Researcher: The antibody covers a largely helical surface of a DUF3791 domain-containing protein from Eubacteriales, where charged side chains mix with aliphatic and aromatic ones.

The target sequence is: MRKDAKQYMLSVVETIIKKYNLSEIESYRLVKYSFLYDSLVKFPDETFHDDIETNADIIYGDYISENLLKM

The starting Fv is: VH: QVQLPESGPRLVKPSETLSLTCSVSGESTLNDDYEWTWIRQHPGKGLEWIGNIIYTGRTVYSPSLKTRLTISIDTSKNQFYLRLNSATAADTAVYYCARLSPPSGLFGYFHLRIDVWGQGTTVTVSS VL: DIVMTQSPLSLPVTPGEPASISCRSSQSLLTSKGKNPLDWYLQKPGQSPQLLIYLASNRFSGVPDRFSGSGSGTYFTLKISRVEAEDVGVYYCMQNLVFPYTFGQGTKVEIK

Computed backbone of the complex, before any changes:
């Protein structure tokens, strides 16, 4: 992954940590194993146009939907 | 071949800091596919997970150890470290460093398995 | 914390015969994607643990096919179809669904 794409990924991780109070490792895993990671590998310049907080919200929303089904 | 030798003092006095190094060879700690972990095994007992670290320096700790525990990483030396403050006899164990890897083609966090273990190092906490 | 409970804790075996070890979790490990984050490890005498089975039923690379894992939710089984002398050691289940990761107490398999 390009260095700037990795910085974008880590910014999404930081937003999840701050906004949703998830642990650092859990927040990292959510982004690392998301479709956003694939977009950053394949289409980084296009992906940079997407809002960091919007991507954080989508990724966290998917996580919550999966975990609510377990509850 | 990936190898994870542990090193550090074998004897630690009560109240002192238990300090260990894991030296990684055959794989880079900068590889963002992997996480790095410490696990210990108490005498005559089972395995206890201590914590994980990734290349950014972010960690997660066992809640039972969190207040005394620091795990750190130096990717330029390809090493990661365990520090456990205020050691007691209950910290006597064999300490393993290990690698966590994802299964191929699967999504989701918490699915990482421990695919490489160090040889283990015994630490005794005694007067 | 998820408590993992293994049974039996000691399992004497005769080579060539089957063996079965169970692992029960205090909470369901089944994810919304139909996976069970439950691994099995073997620690042979004088060695570090080694991965046998991941996600309840997948054999790790190089693990003989006499080892099989099954189960879902709160109950899991490791089976050895024909025990060999090299299979002696302590078997551990581990859940990696949530932190803290937790292990079963271990099952010591030994030749009678």

How does it sit on that surface?

Modeller: All structures and binding effects here are predicted by computation, not measured in a laboratory. H: and L: mark the antibody's heavy and light chains, target residues have no prefix, and numbering is sequential along each chain. CDR-H2 covers I25 and Y28, CDR-H3 lies over R29, L30 and Y33, and CDR-L3 meets I25, E26 and R29. H:E35 forms a salt bridge with R29. Each mutant is compared with the parent, meaning the best design so far.

Researcher: What does L:Y101M do in CDR-L3?

Modeller: It ranks level with the parent, so it is not kept. The tyrosine hydrogen-bonds to R29, whereas methionine has no hydroxyl and makes no lasting contact. L:S32 also loses touch with the target's L69. That hydrogen bond seems dispensable, perhaps because R29 has other partners.

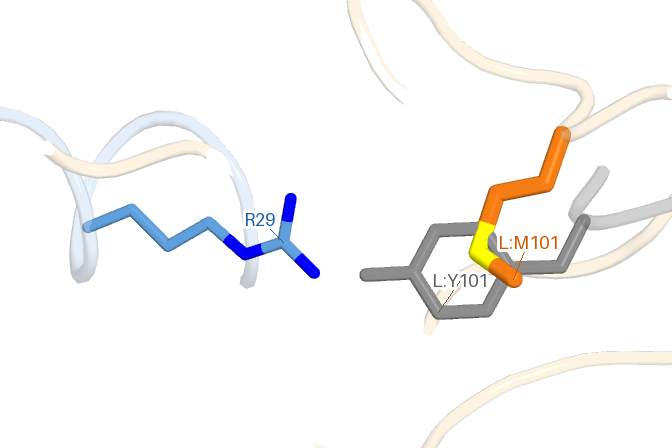
L:Y101M beside R29, with the old side chain in gray, the new one in orange and the target in blue. The close-ups each come from a single predicted structure, whose polar contacts are dashed; a bond that most other predictions lack is treated as absent in the text.

Researcher: And H:Y109F, in CDR-H3?

Modeller: The modelled interface is no better or worse, and the parent stays. Tyrosine rests against R29 and L30, while phenylalanine only grazes Y33. Giving up that packing costs nothing evident, which suggests the interface depends little on it.

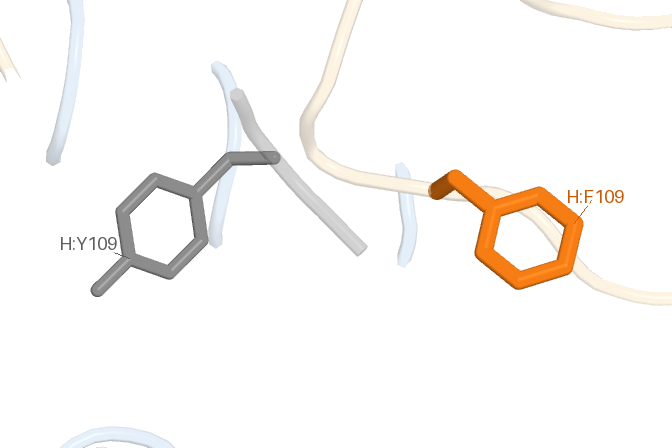
H:Y109F, with the old binder laid onto the new pose and no target residue near enough to draw.

Researcher: What about H:L112F, further along that loop?

Modeller: The ranking holds steady, so leucine remains. Both side chains lie against R29 and Y33. There is evidently room for a ring, but it finds no new partner.

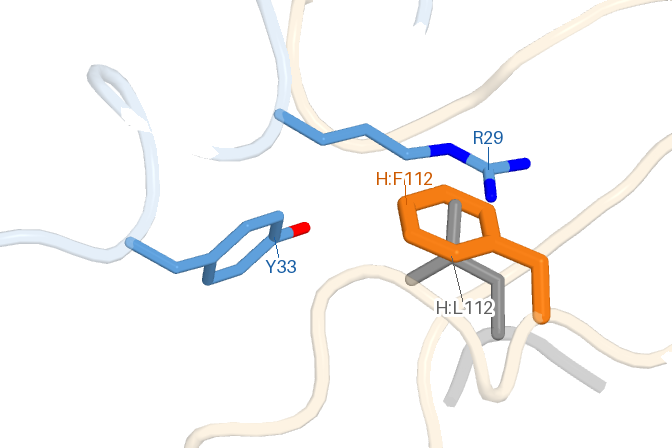
H:L112F with R29 and Y33.

Researcher: How does H:N52Y fare in CDR-H2?

Modeller: It ranks far lower and is dropped. The asparagine only brushes R29, and with tyrosine the complex cannot be placed reliably, so there are no new contacts to read. The larger side chain may crowd the interface. A residue that makes little contact need not have space to grow.

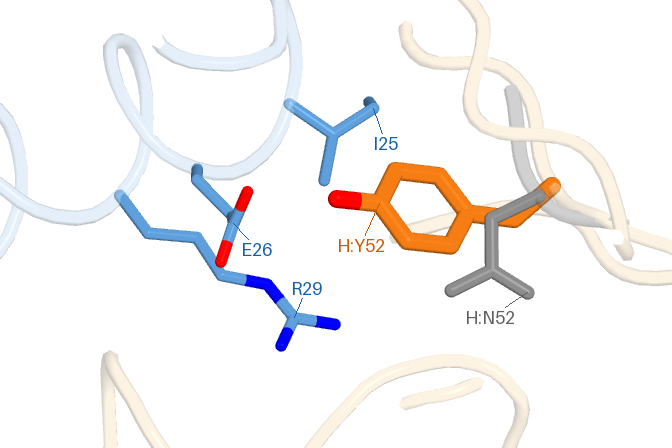
H:N52Y laid onto the parent's pose, near I25, E26 and R29.

Researcher: What if H:Y109R, H:F110A and H:L112Y come together?

Modeller: The modelled interface improves, and this mutant becomes the parent. H:R109 gives up the tyrosine's contacts with R29 and L30 and only skims Y33. H:A110 sits against Y33, where the phenylalanine lay against R29. H:Y112 keeps the leucine's contacts and adds a hydrogen bond to Y33. Elsewhere, H:D32 and H:D33 lose their salt bridges to K32, and L:S32 loses its packing against E66. The loop may fit better around Y33, but no single mutation can take the credit.

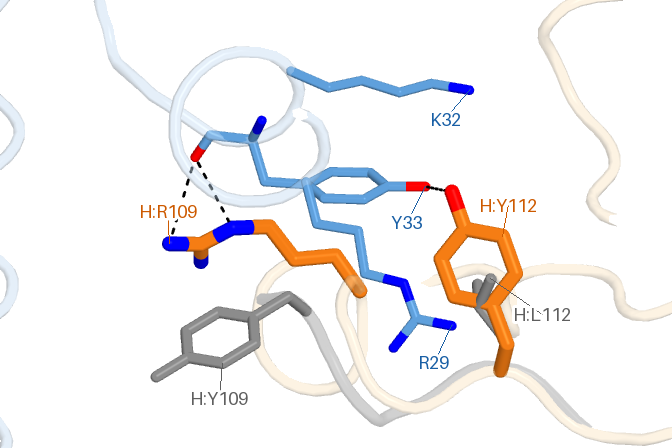
H:Y109R and H:L112Y with R29, K32 and Y33, the old binder laid onto the new pose.

Researcher: On that parent, what comes of H:D32G, H:R58E and H:R109F?

Modeller: This combination ranks lower and is set aside. In CDR-H1, glycine loses the salt bridge that H:D32 now makes with K6, and the backbone hydrogen bond shifts from K32 to Y28. In CDR-H2, H:R58 pairs with E14 and E24 and touches I17. Glutamate still meets E24 but puts a negative charge close to E14. H:F109 grazes Y33, as the arginine does. H:D33 regains K32 and H:P102 regains Y33, while H:T56 loses L10. Charge repulsion is a plausible cause, though the mutations are not separated.

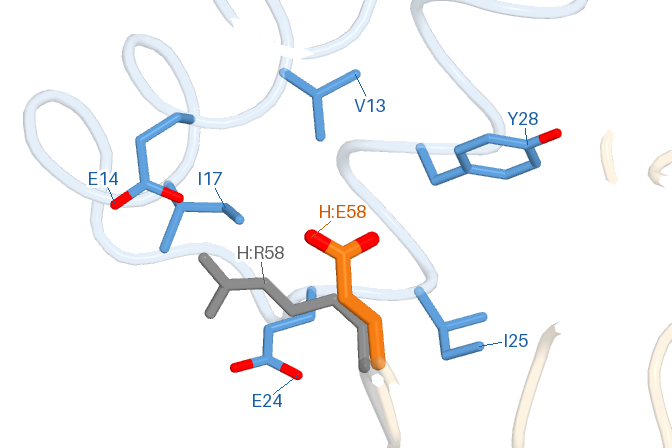
H:R58E among V13, E14, I17, E24, I25 and Y28.

Researcher: What does H:A110P do by itself?

Modeller: It ranks higher and is carried forward. Alanine and proline both sit against Y33, so the contacts alone do not explain the gain. Proline restricts the backbone and often stacks well on aromatic rings, so it may steady CDR-H3 against Y33.

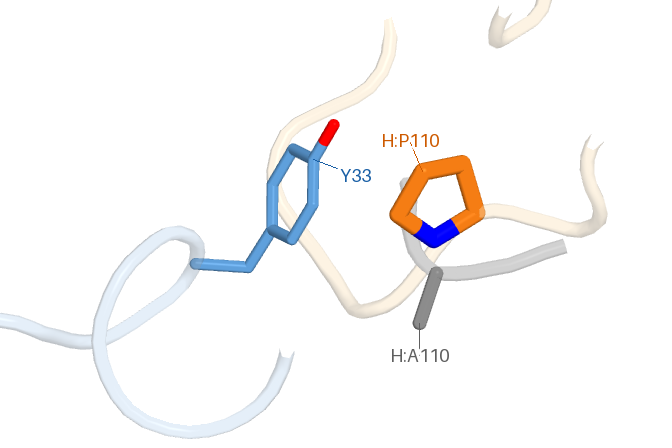
H:A110P next to Y33.

Researcher: Back in CDR-H2, what about H:I54W?

Modeller: The modelled interface deteriorates sharply, and isoleucine stays. It nestles against I25 and Y28, whereas the tryptophan mutant has no trustworthy placement on the target. An indole is probably too bulky for a site that a branched aliphatic side chain already fills.

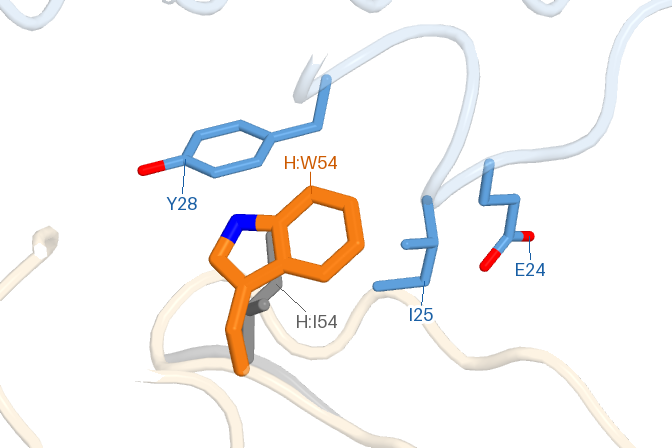
H:I54W laid onto the parent's pose, near E24, I25 and Y28.

Researcher: And H:V60W, in the same loop?

Modeller: This ranks far below the parent and is discarded. Valine makes a hydrophobic contact with I25, and with tryptophan the predicted arrangement of the complex becomes uncertain. The likely reason is a shortage of room beside I25.

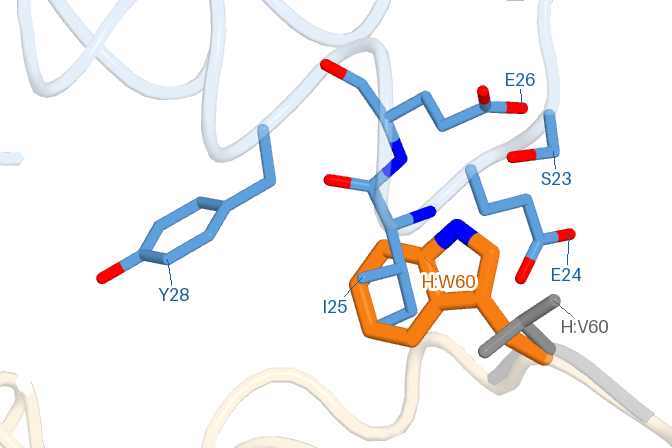
H:V60W laid onto the parent's pose, near S23, E24, I25, E26 and Y28.

Researcher: How about H:V60F with H:P102S and L:F99L?

Modeller: Together they rank much lower, so none is kept. In the parent, H:V60 touches I25, H:P102 just reaches Y33, and L:F99 lies across I25, E26 and R29. The mutant yields no dependable binding geometry. A ring at H:60 would fit the crowding suspected for tryptophan, but the lost proline or the smaller residue at L:99 could also contribute.

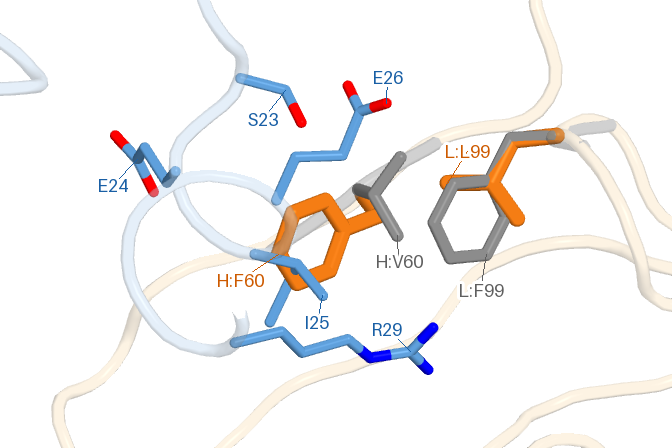
L:F99L and H:V60F laid onto the parent's pose, near S23, E24, I25, E26 and R29.

Researcher: What happens with H:R58Y?

Modeller: The modelled interface improves greatly, making this the new parent. Arginine forms salt bridges with E14 and E24 and leans on I17 and E24. Tyrosine gives up the charge pairing but lies against V13, E14, I17, E24 and Y28, and hydrogen-bonds to E14. Next door, H:T59 gains a hydrogen bond to E24 and a backbone-to-backbone one with I25. H:E35 also comes against I25, while H:Y55 leaves Y28.

Exposed salt bridges often contribute little because they compete with water. The ring probably does better by covering the nonpolar part of this site while its hydroxyl still offers E14 a partner.

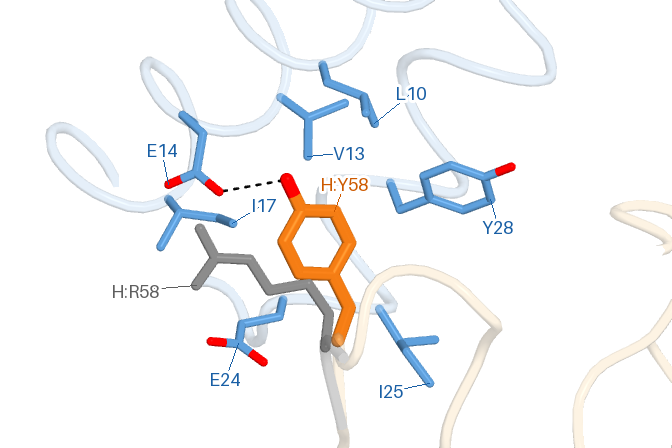
H:R58Y among L10, V13, E14, I17, E24, I25 and Y28.

Researcher: What is the effect of H:Y112F?

Modeller: There is no clear change in rank, and tyrosine is retained. Phenylalanine keeps the packing against R29 and Y33 but cannot hydrogen-bond to Y33, and H:D32 recovers a salt bridge with K32. With the earlier leucine comparison, this suggests that covering the surface matters more here than the hydroxyl.

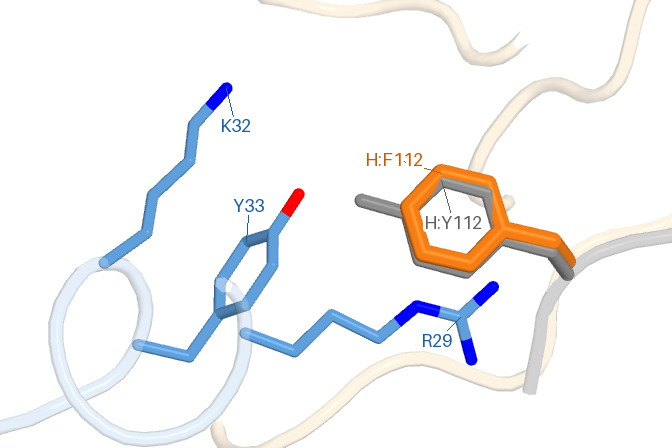
H:Y112F with R29, K32 and Y33.

Researcher: And H:D33N, in CDR-H1?

Modeller: It ranks alongside the parent, which stays. By now the aspartate has only a marginal contact with K32, and so does asparagine. With no steady salt bridge to break, removing the charge seems to matter little.

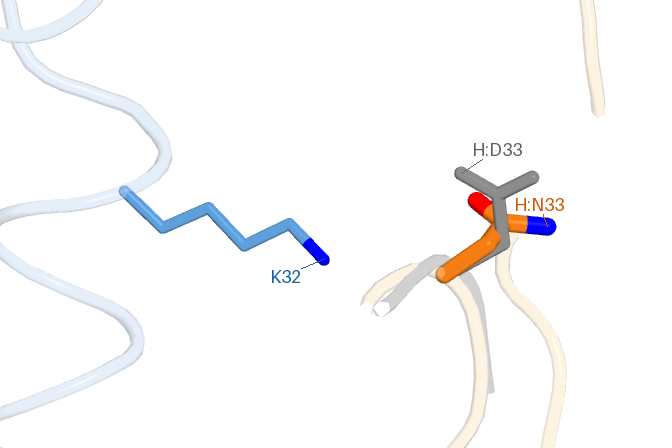
H:D33N near K32.

Researcher: What does H:V60I give?

Modeller: The modelled interface is about as good as before, so valine remains. Valine now touches S23 and I25. Isoleucine keeps both and reaches E26, while L:F99 loses contact with I25. The site appears to accept one more carbon on a branched side chain, unlike the much larger tryptophan.

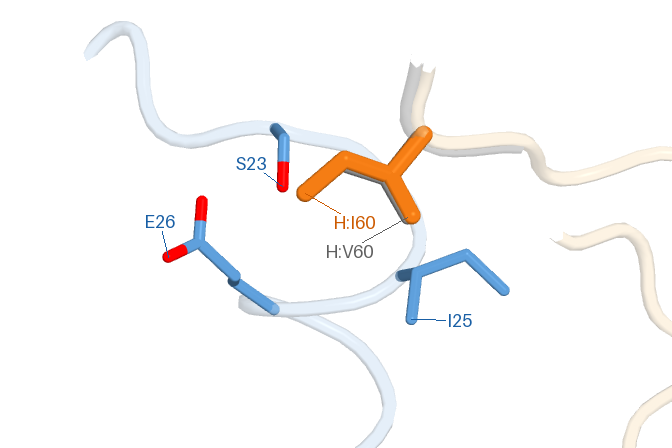
H:V60I with S23, I25 and E26.

Researcher: How does H:R109I compare?

Modeller: It ranks much the same and is not adopted. In this parent, arginine lies against L30 and forms a salt bridge with E66. Isoleucine trades that bridge for packing across R29, L30 and Y33. The position seems to tolerate quite different chemistry.

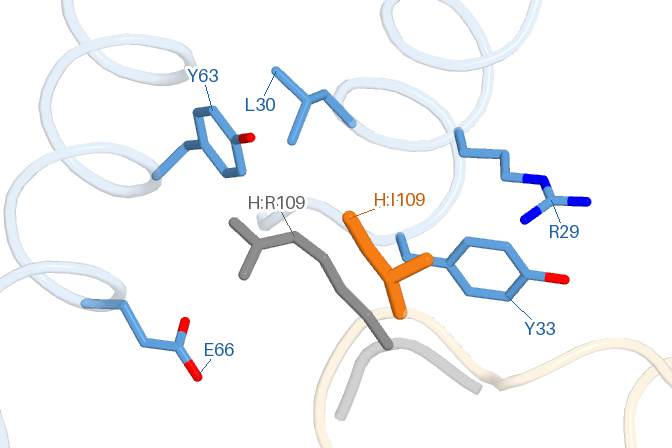
H:R109I with R29, L30, Y33, Y63 and E66.

Researcher: And its neighbour, with H:G108L?

Modeller: The ranking is essentially unchanged, and glycine stays. Both residues make only glancing contact with Y33. The added hydrophobic side chain apparently finds little to bury itself against.

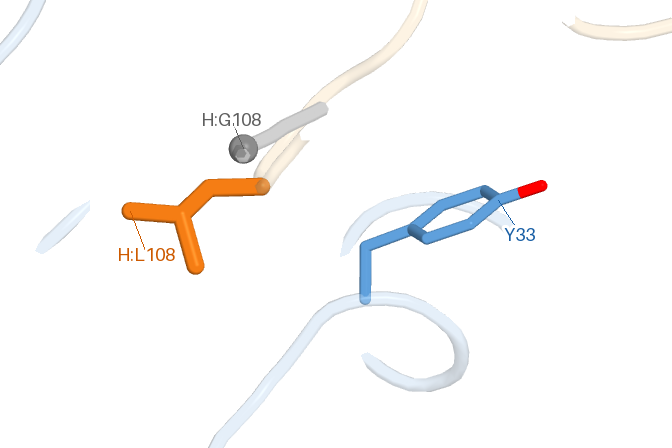
H:G108L near Y33.

Researcher: What about L:T31D, in CDR-L1?

Modeller: The modelled interface neither improves nor deteriorates noticeably, so the parent stands. Threonine sits at the fringe of K70, and so does aspartate. The charges are opposite, but no steady salt bridge forms.

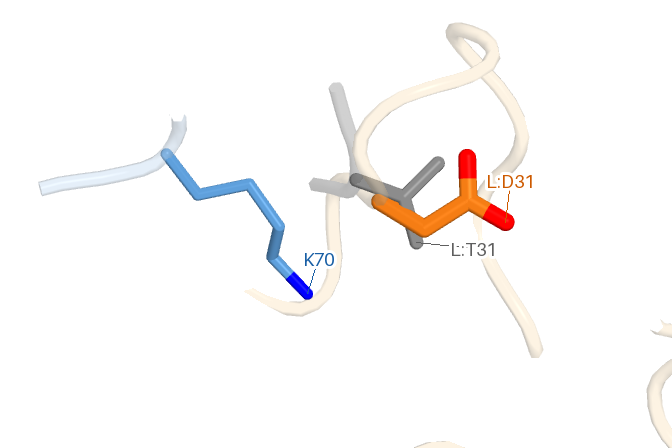
L:T31D near K70.

Researcher: What does L:F99G do?

Modeller: It ranks lower, and phenylalanine is kept. The ring spans I25, E26 and R29, whereas glycine holds no stable contact. H:E35 also loses I25, and L:Y101 loses its hydrogen bond to R29. The ring probably both covers this patch and supports the contacts around it.

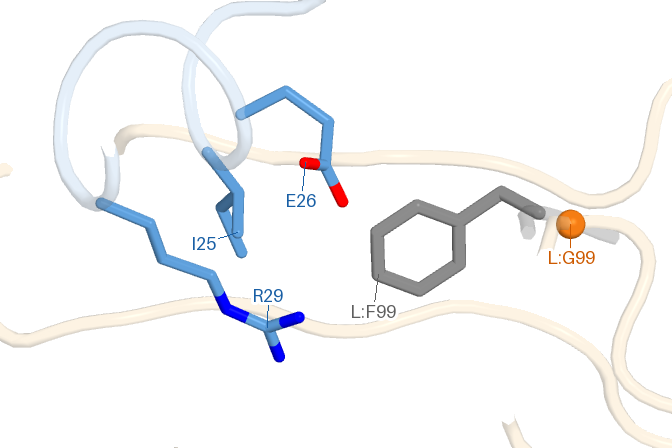
L:F99G with I25, E26 and R29.

Researcher: Which design comes out best overall?

Modeller: The one carrying H:R58Y, H:Y109R, H:F110P and H:L112Y, with the light chain unchanged. It ranks far higher than the start, and its interface is predicted with confidence.

Its sequence is: VH: QVQLPESGPRLVKPSETLSLTCSVSGESTLNDDYEWTWIRQHPGKGLEWIGNIIYTGYTVYSPSLKTRLTISIDTSKNQFYLRLNSATAADTAVYYCARLSPPSGLFGRPHYRIDVWGQGTTVTVSS VL: DIVMTQSPLSLPVTPGEPASISCRSSQSLLTSKGKNPLDWYLQKPGQSPQLLIYLASNRFSGVPDRFSGSGSGTYFTLKISRVEAEDVGVYYCMQNLVFPYTFGQGTKVEIK

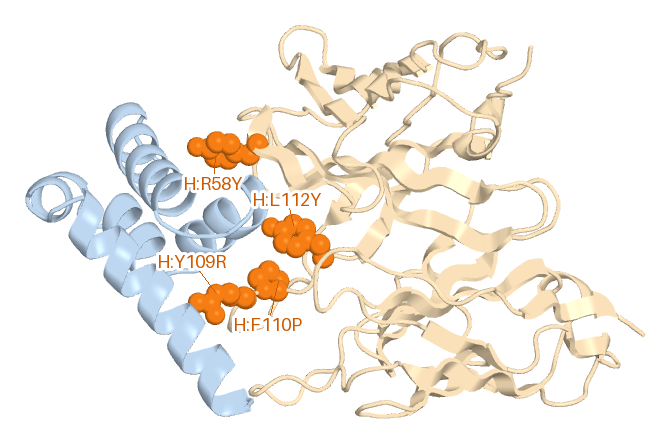
The whole final complex, with the target in pale blue, the binder in pale orange and the side chains that differ from the start as orange spheres.

Researcher: So what does this target want from a binder?

Modeller: The predictions favor tyrosine at H:58, covering V13, I17 and Y28 and hydrogen-bonding to E14, with H:T59 bonded to E24 and the backbone of I25. Around I25 they favor compact branched side chains at H:54 and H:60 and an aromatic ring at L:99. Against Y33 they favor proline at H:110, along with tyrosine or phenylalanine at H:112, which also covers R29. H:E35 pairs with R29 and H:D32 with K6 in the final model, though neither is changed alone. H:33, H:108, H:109, L:31 and L:101 tolerate the single substitutions tried.

The predictions disfavor large rings at H:52, H:54 and H:60, and removal of the L:99 side chain. Less certainly, they also argue against a negative charge at H:58, beside E14 and E24.